Client: My target is the bacterial protein PirA: MSNNIKHETDYSHDWTVEPNGGVTEVDSKHTPIIPEVGRSVDIENTGRGELTIQYQWGAPFMAGGWKVAKSHVVQRDETYHLQRPDNAFYHQRIVVINNGASRGFCTIYYH

My starting binder is this nanobody: QVQLQESGGGLVQAGGSLRLSCAASGNTHPNAPMGWYRQAPGKEREFVAAIYYLDITDYADSVKGRFTISRDNAKNTVYLQMNSLKPEDTAVYYCASEDRKYWGQGTQVTVSS

Modelled complex:
């Protein structure tokens, strides 16, 4: 038995991500005046297609959408640690994106 | 409790350059978000450029490649370098801080054809 099952006292949540560019917001933090760091997560891809996880941020004065601080393509059956970035501030979120044709599934572990 | 003072506006020929300054005083925060807006007569105030923590920047599409925002924290001053100016850049330029909580009085930029 080489694998340890992660202890359930970590916060976790199962998410679905709609196909064809669907985006699911799995975490957010809003500090619009003085920057504060967000938190790290682990993502387990429990579906059959790849997913993209991103740490994004939006700031005062920014016209338009979110900036991407970190991005990773999470392969089928992969568990990946998304470390909080040093360059995401103000309005921060973590999203999971599904550019595939089938519904995606993942589990997020919050740290 | 933050005061913002713009300077550097004026009259310039199309194709020319100007550098705007925004000096901040009072209870300032290092690397606080700072930005520039502009307002032409009869139009709404529009976003121009912003500088954020770690000098990350953002620009309106209409000024990308021509304008550069920068910061000198030692002087509590933010700059807007405006190159390749066009008549449509004519406006009052306003400095703002902390999600537009604080504003300067504005400085007029006029670009003649």
């Amino acid at each position: 038995m080489s694998n340890n099952i992660k202890h359930e006292t970590d916060y976790s949540h199962d998410w679905t991500v709609e196909p064809n560019g669907g985006v699911t917001e799995v975490d957010s933090k809003h500090t619009p005046i003085i920057p504060e760091v967000g938190r790290s997560v682990d993502i387990e891809n429990t579906g059959r297609g790849e997913l993209t996880i991103q740490y994004q941020w939006g700031a005062p004065f920014m016209a338009g959408g979110w900036k991407v601080a970190k991005s990773h393509v999470v392969q089928r059956d992969e568990t990946y640690h998304l470390q909080r970035p040093d360059n995401a501030f103000y309005h921060q979120r973590i999203v999971v994106i599904n550019n595939g044709a089938s519904r995606g599934f993942c589990t997020i572990y919050y740290h | 409790q933050v005061q913002l003072q713009e300077s550097g506006g004026g009259l310039v020929q199309a194709g020319g350059s100007l550098r705007l300054s925004c000096a901040a005083s009072g209870n300032t925060h290092p690397n606080a978000p700072m930005g520039w807006y502009r307002q032409a007569p009869g139009k709404e105030r529009e976003f121009v450029a912003a500088i954020y923590y770690l000098d990350i920047t953002d620009y309106a599409d209409s000024v990308k490649g021509r304008f550069t925002i920068s910061r000198d924290n030692a002087k509590n001053t933010v700059y807007l370098q405006m190159n390749s100016l066009k008549p449509e850049d004519t406006a009052v330029y306003y400095c703002a801080s902390e999600d537009r909580k604080y504003w300067g009085q504005g400085t007029q930029v006029t670009v003649s054809s």

Where do they meet?

Consultant: On PirA loops comprising Pro32 to Pro35, Ala59 to Met62, and Tyr90. The nanobody's three CDR loops take part, along with framework residues Tyr37 and Phe47. Numbering is sequential along each chain, not an antibody scheme. All structures here are modeled, so every effect on binding is a prediction.

Client: Each mutant edits the nanobody template, meaning the best design so far. What does Thr28Val + Gly35Ala do?

Consultant: In CDR1, Thr28 has no lasting contact with PirA, and Gly35 only grazes its Phe61. Predicted binding is improved, and this becomes the template. Val28 stays clear, while Ala35 rests against Phe61 and the binder's Ala50 loses its hold there. The added methyl plausibly fills space beside the ring, though neither edit is tested alone.

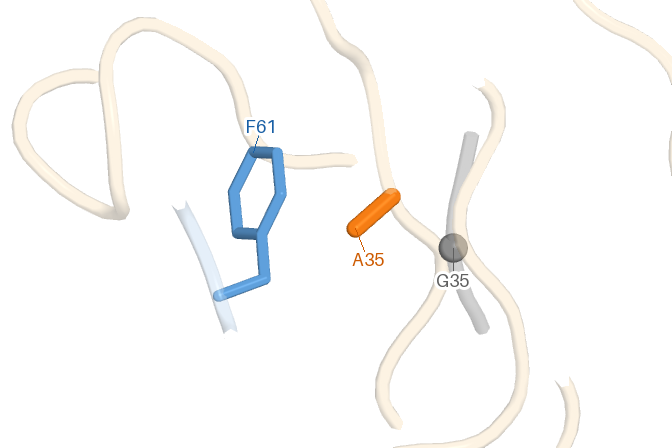
Gly35Ala beside PirA Phe61, with the old side chain gray, the new one orange and target residues blue. Each close-up shows one of several predicted models, with close polar atoms joined by dashes; some don't hold up in repeat predictions, and the text doesn't count them.

Client: And Asn31Phe?

Consultant: Asn31, in CDR1, brushes the target's Ile33. The edit is predicted to strengthen binding and is kept. Phe31 lies against PirA Ile34, whose hydrocarbon side chain probably suits a nonpolar ring better than a polar amide.

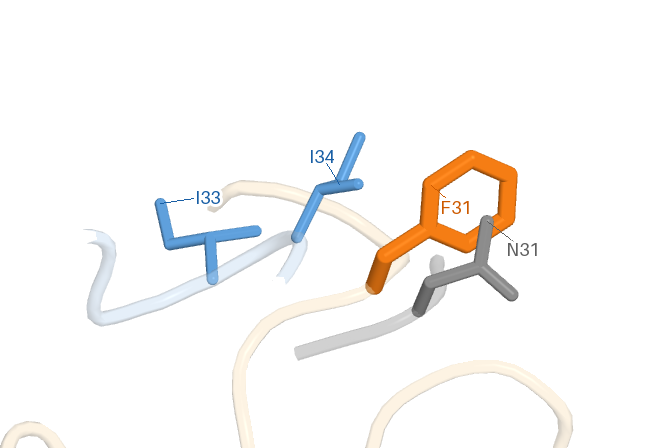
Asn31Phe with PirA Ile33 and Ile34.

Client: What about Ala32Arg + Ala35Ser?

Consultant: Ala32 in CDR1 lightly touches PirA Ile33, and Ala35 meets its Phe61. Predicted binding is greatly reduced, so the template stays. No reliable complex emerges, leaving the cause uncertain. Either a charge or a hydroxyl could be unwelcome beside these nonpolar residues.

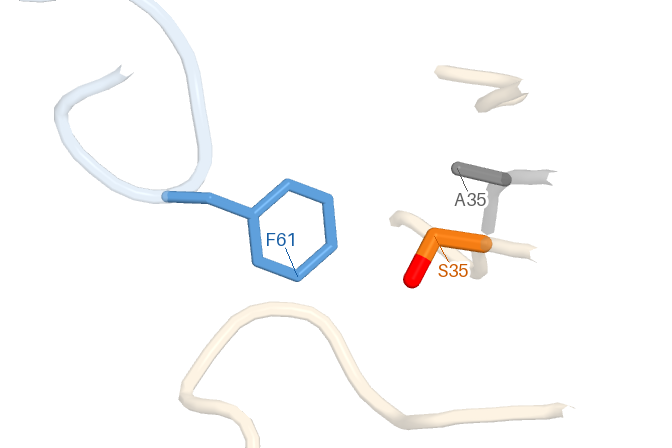
Ala35Ser with PirA Phe61.

Client: How does Pro33Val fare?

Consultant: The binder's Pro33, in CDR1, nestles against the target's Pro60, Phe61 and Tyr90. The mutant is predicted to bind far more weakly and is dropped, with no trustworthy placement on PirA. Valine is nonpolar and similar in size, so proline's ring shape or its restraint of the backbone likely matters.

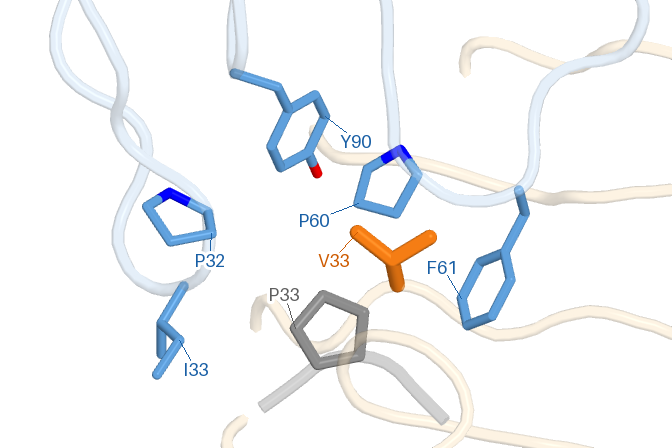
Pro33Val with PirA Pro60, Phe61 and Tyr90.

Client: And Pro33Phe + Ala35Trp?

Consultant: Both original residues contact PirA Phe61, with Pro33 also meeting Pro60 and Tyr90. The pair is predicted to destabilize the complex severely and is discarded. The binding arrangement is uncertain, but two large rings may overcrowd space that fits small side chains.

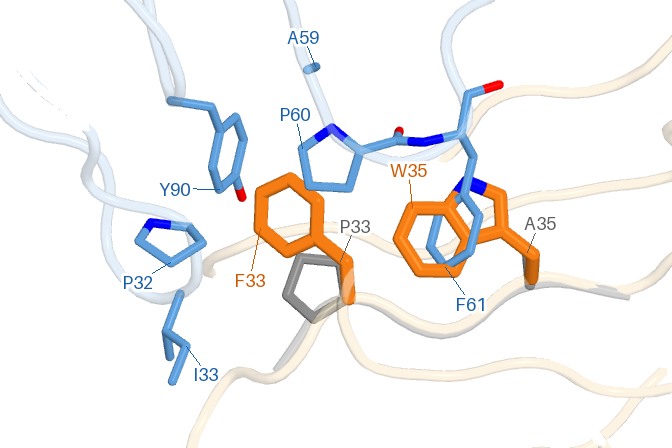
Pro33Phe + Ala35Trp laid onto the template's pose, with PirA Pro60, Phe61 and Tyr90.

Client: What happens with Pro33Leu + Asp99Trp?

Consultant: Pro33 has those same contacts. Asp99, in CDR3, touches PirA Pro60 and hydrogen-bonds to the backbone of its Phe61. Predicted binding is sharply reduced, and the template stands. There is no dependable complex to inspect, and losing either the proline or the carboxylate could be responsible.

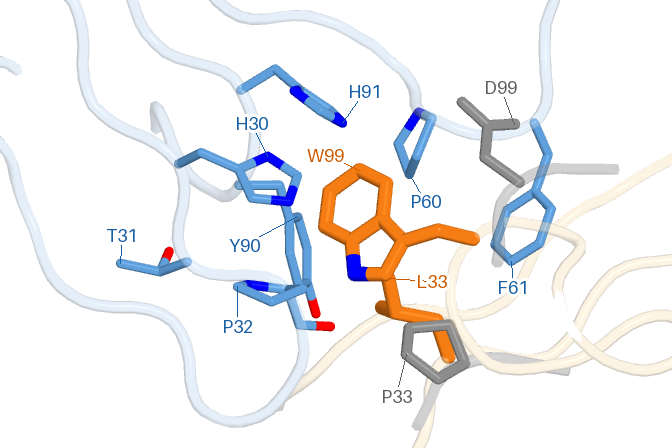
Pro33Leu + Asp99Trp with PirA Pro60, Phe61 and Tyr90.

Client: And Tyr52Phe + Asp99Val?

Consultant: Tyr52, in CDR2, sits against PirA Pro60 and Tyr90 and hydrogen-bonds to the Pro60 backbone. Asp99 bonds to the neighboring Phe61 backbone. This combination is predicted to weaken binding greatly and is set aside. Its position on PirA is unresolved, but neither new side chain can hydrogen-bond, which may leave the target's backbone without partners.

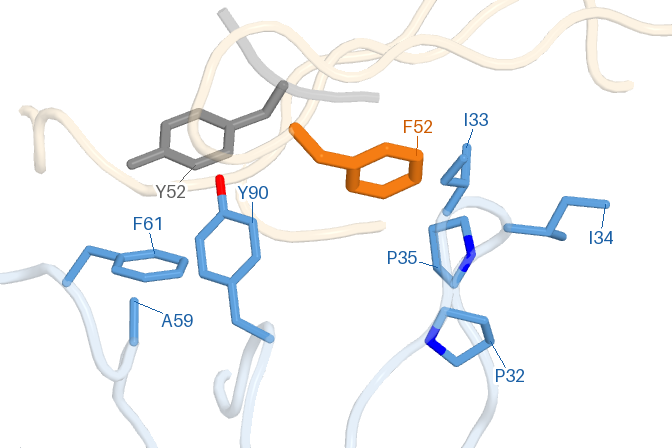
Tyr52Phe with PirA Ala59, Phe61 and Tyr90.

Client: What does Tyr52Met do?

Consultant: It replaces the ring that meets PirA Pro60 and Tyr90, along with the hydroxyl bonded to Pro60. Much weaker binding is predicted, with no convincing complex, so Tyr52 stays. Flexible methionine probably cannot stand in for a flat ring with a precisely placed hydrogen-bond donor.

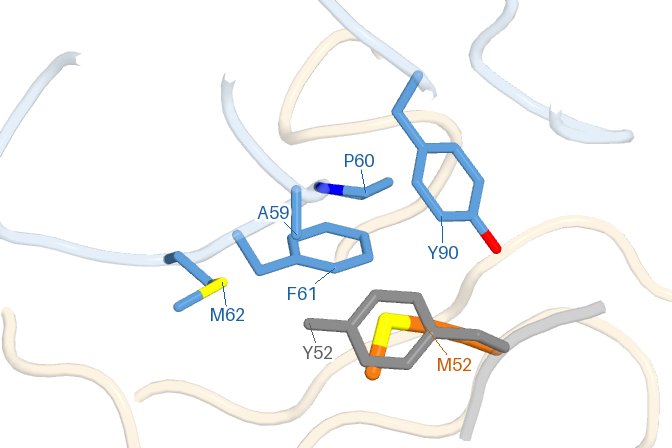
Tyr52Met with PirA Pro60, Phe61 and Tyr90.

Client: How about His29Thr + Arg100Tyr?

Consultant: His29 in CDR1 leans on the target's Ile33, and Arg100 in CDR3 lies against its Phe61. Predicted binding is heavily reduced, and neither edit is kept. The model cannot place this mutant reliably. Threonine may fall short of Ile33, or tyrosine may fit less well than arginine, whose charged end can pair with aromatic rings.

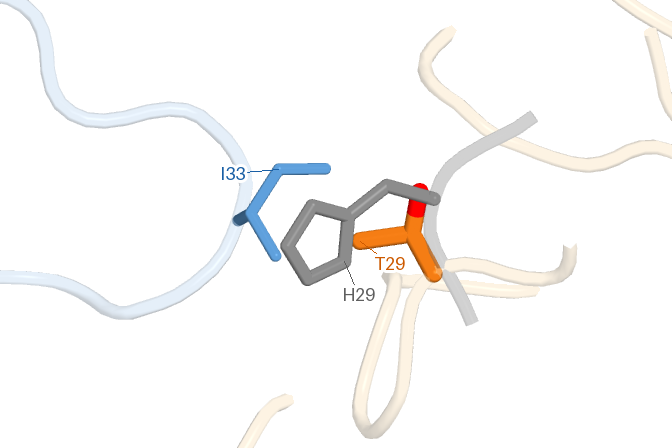
His29Thr with PirA Ile33.

Client: And Phe31Leu + Ser97Ile?

Consultant: Phe31 rests on PirA Ile34, while Ser97 in CDR3 skims its Phe61. Together the edits are predicted to stabilize the complex, giving a new template. Leu31 lightly touches Ile33 and Ile34, and Ile97 still only skims Phe61. That target ring gains contact with the binder's Tyr52 and loses it with Pro33. These shifts don't clearly explain the gain.

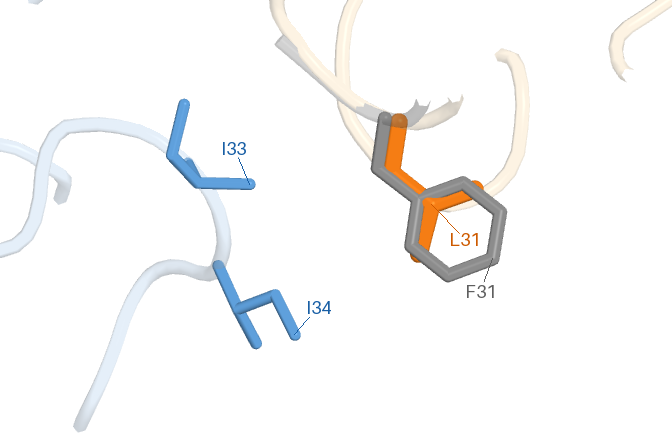
Phe31Leu with PirA Ile33 and Ile34.

Client: What if position 97 goes back, with Ile97Ser?

Consultant: Ile97 has only that glancing contact with PirA Phe61. Predicted binding is essentially unchanged, and the template keeps Ile97. Serine touches the ring just as lightly, which suggests that the previous gain comes mainly from Leu31.

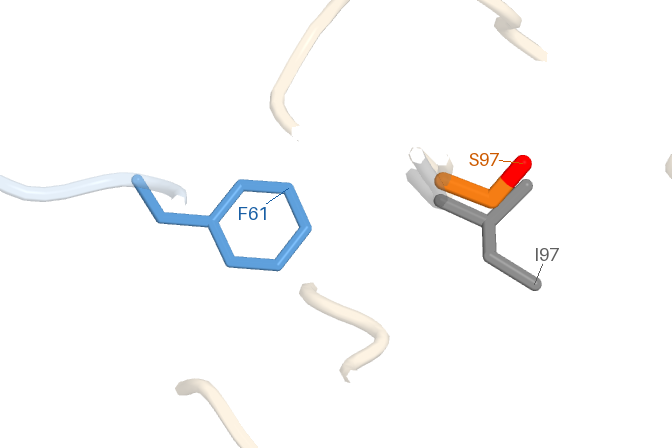
Ile97Ser with PirA Phe61.

Client: What about Tyr53Met?

Consultant: Tyr53, in CDR2, covers PirA Ile34 and Pro35, and its backbone hydrogen-bonds to the target's Tyr90. The mutant is predicted to bind much more weakly and is not kept. Met53 retains Pro35 but loses Ile34 and the hydrogen bond, and new contacts from the binder's Pro33 and Ala50 to Phe61 don't compensate. Methionine has the same backbone groups, so the tyrosine ring probably helps position them.

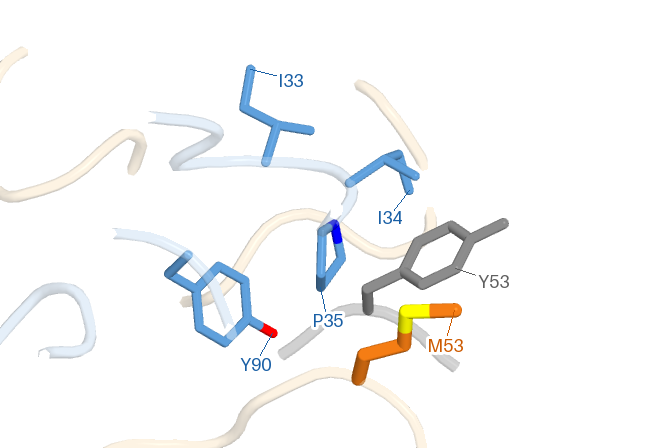
Tyr53Met with PirA Ile34, Pro35 and Tyr90.

Client: And Ala50His + Asp99Glu?

Consultant: Ala50 in CDR2 just reaches PirA Phe61, while Asp99 touches Pro60 and bonds to the Phe61 backbone. The prediction is a strongly destabilized complex of uncertain geometry, so the template holds. Histidine may crowd Phe61, or glutamate, despite keeping the charge, may be too long for the hydrogen bond.

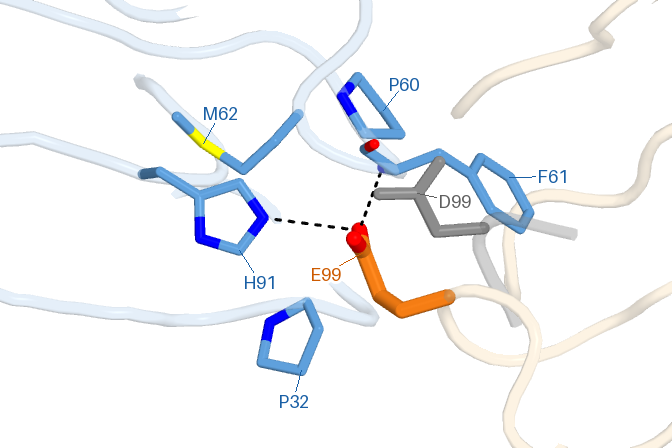
Asp99Glu with PirA Pro60, Phe61 and Met62.

Client: What does Pro33Leu do by itself?

Consultant: In this template, Pro33 contacts PirA Pro60 and Tyr90. Predicted binding is drastically reduced, with no credible placement, and proline stays. As with valine, a nonpolar side chain seems insufficient without proline's compact, rigid ring.

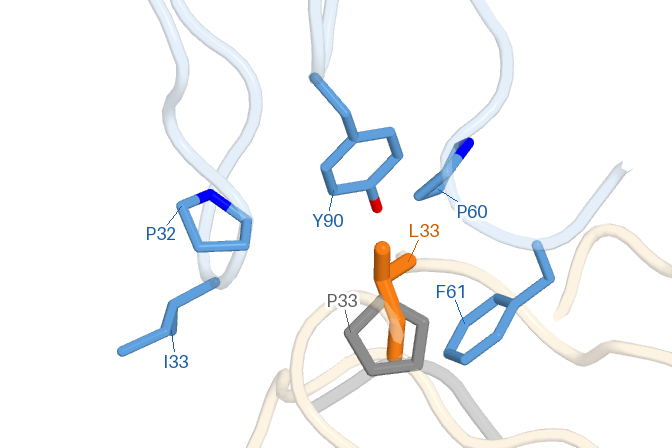
Pro33Leu with PirA Pro60, Phe61 and Tyr90.

Client: And Tyr52Val?

Consultant: Tyr52 now touches PirA Pro60, Phe61 and Tyr90, and still bonds to the Pro60 backbone. The edit is predicted to weaken binding severely and is dropped. The complex is poorly defined, but valine likely lacks the reach and certainly lacks the hydroxyl, which is missing from every replacement tried here.

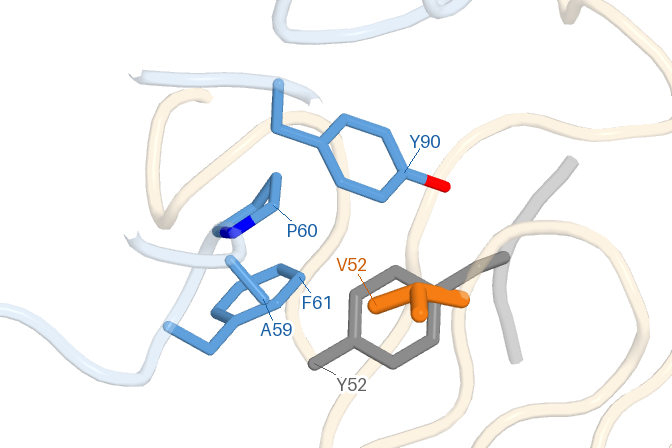
Tyr52Val with PirA Pro60, Phe61 and Tyr90.

Client: How does Ile56Arg fare?

Consultant: Ile56, in CDR2, makes no persistent contact with PirA. The mutant is predicted to bind more tightly and becomes the template. Arg56 makes none either, so contacts don't explain the result. A charged side chain may simply suit a solvent-facing position.

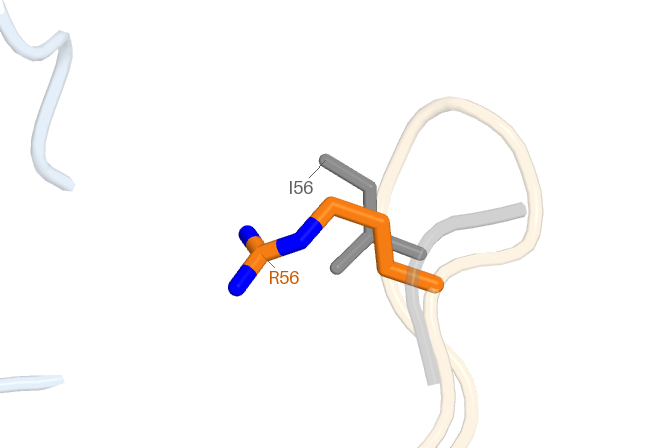
Ile56Arg, with no target residue close enough to be drawn.

Client: And Leu31Ile?

Consultant: In the current template, Leu31 sits against PirA Ile34. Predicted binding is about the same, so leucine remains. Ile31 meets both Ile33 and Ile34, suggesting that either isomer suits this nonpolar patch and that an extra contact need not help.

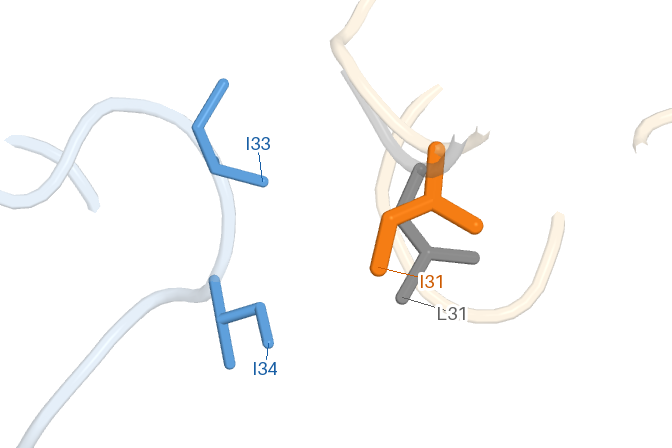
Leu31Ile with PirA Ile33 and Ile34.

Client: Which design is best overall?

Consultant: The one carrying Thr28Val + Asn31Leu + Gly35Ala + Ile56Arg + Ser97Ile. Its interface is modeled with confidence, and predicted binding is greatly improved over the start.

Its sequence is: QVQLQESGGGLVQAGGSLRLSCAASGNVHPLAPMAWYRQAPGKEREFVAAIYYLDRTDYADSVKGRFTISRDNAKNTVYLQMNSLKPEDTAVYYCAIEDRKYWGQGTQVTVSS

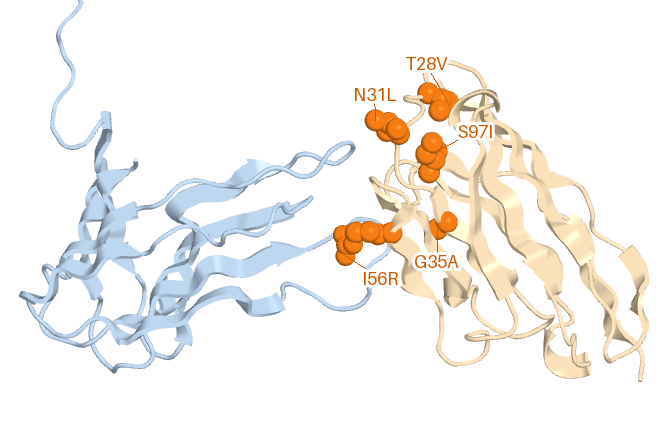
The final complex, with PirA pale blue, the nanobody pale orange and side chains that differ from the start as orange spheres.

Client: So what does PirA want from a binder?

Consultant: The predictions favor a close, largely nonpolar fit with a few well-placed hydrogen bonds. On the binder, keep Pro33 against the target's Pro60 and Tyr90, Tyr52 with its hydroxyl on the Pro60 backbone, and Tyr53 across Ile34 and Pro35 with its backbone bonded to Tyr90. Replacing any one of them is predicted to weaken binding greatly.

PirA Phe61 is surrounded by the binder's Ala35, Tyr37, Phe47, Tyr52 and Arg100, with Asp99 bonding to its backbone. Small Ala35 and short, acidic Asp99 look worth keeping, as do Arg100 and the His29 that meets PirA Ile33, although all four are only edited in pairs and the two framework residues are untested.

At binder position 31, leucine or isoleucine is favored beside the target's Ile33 and Ile34. Position 97 accepts serine or isoleucine, and arginine is preferred to isoleucine at 56 for reasons that remain unclear. Avoid trading the proline or the two CDR2 tyrosines for other nonpolar residues, and be wary of adding bulk around PirA Phe61 or removing the hydrogen bonds to that loop's backbone.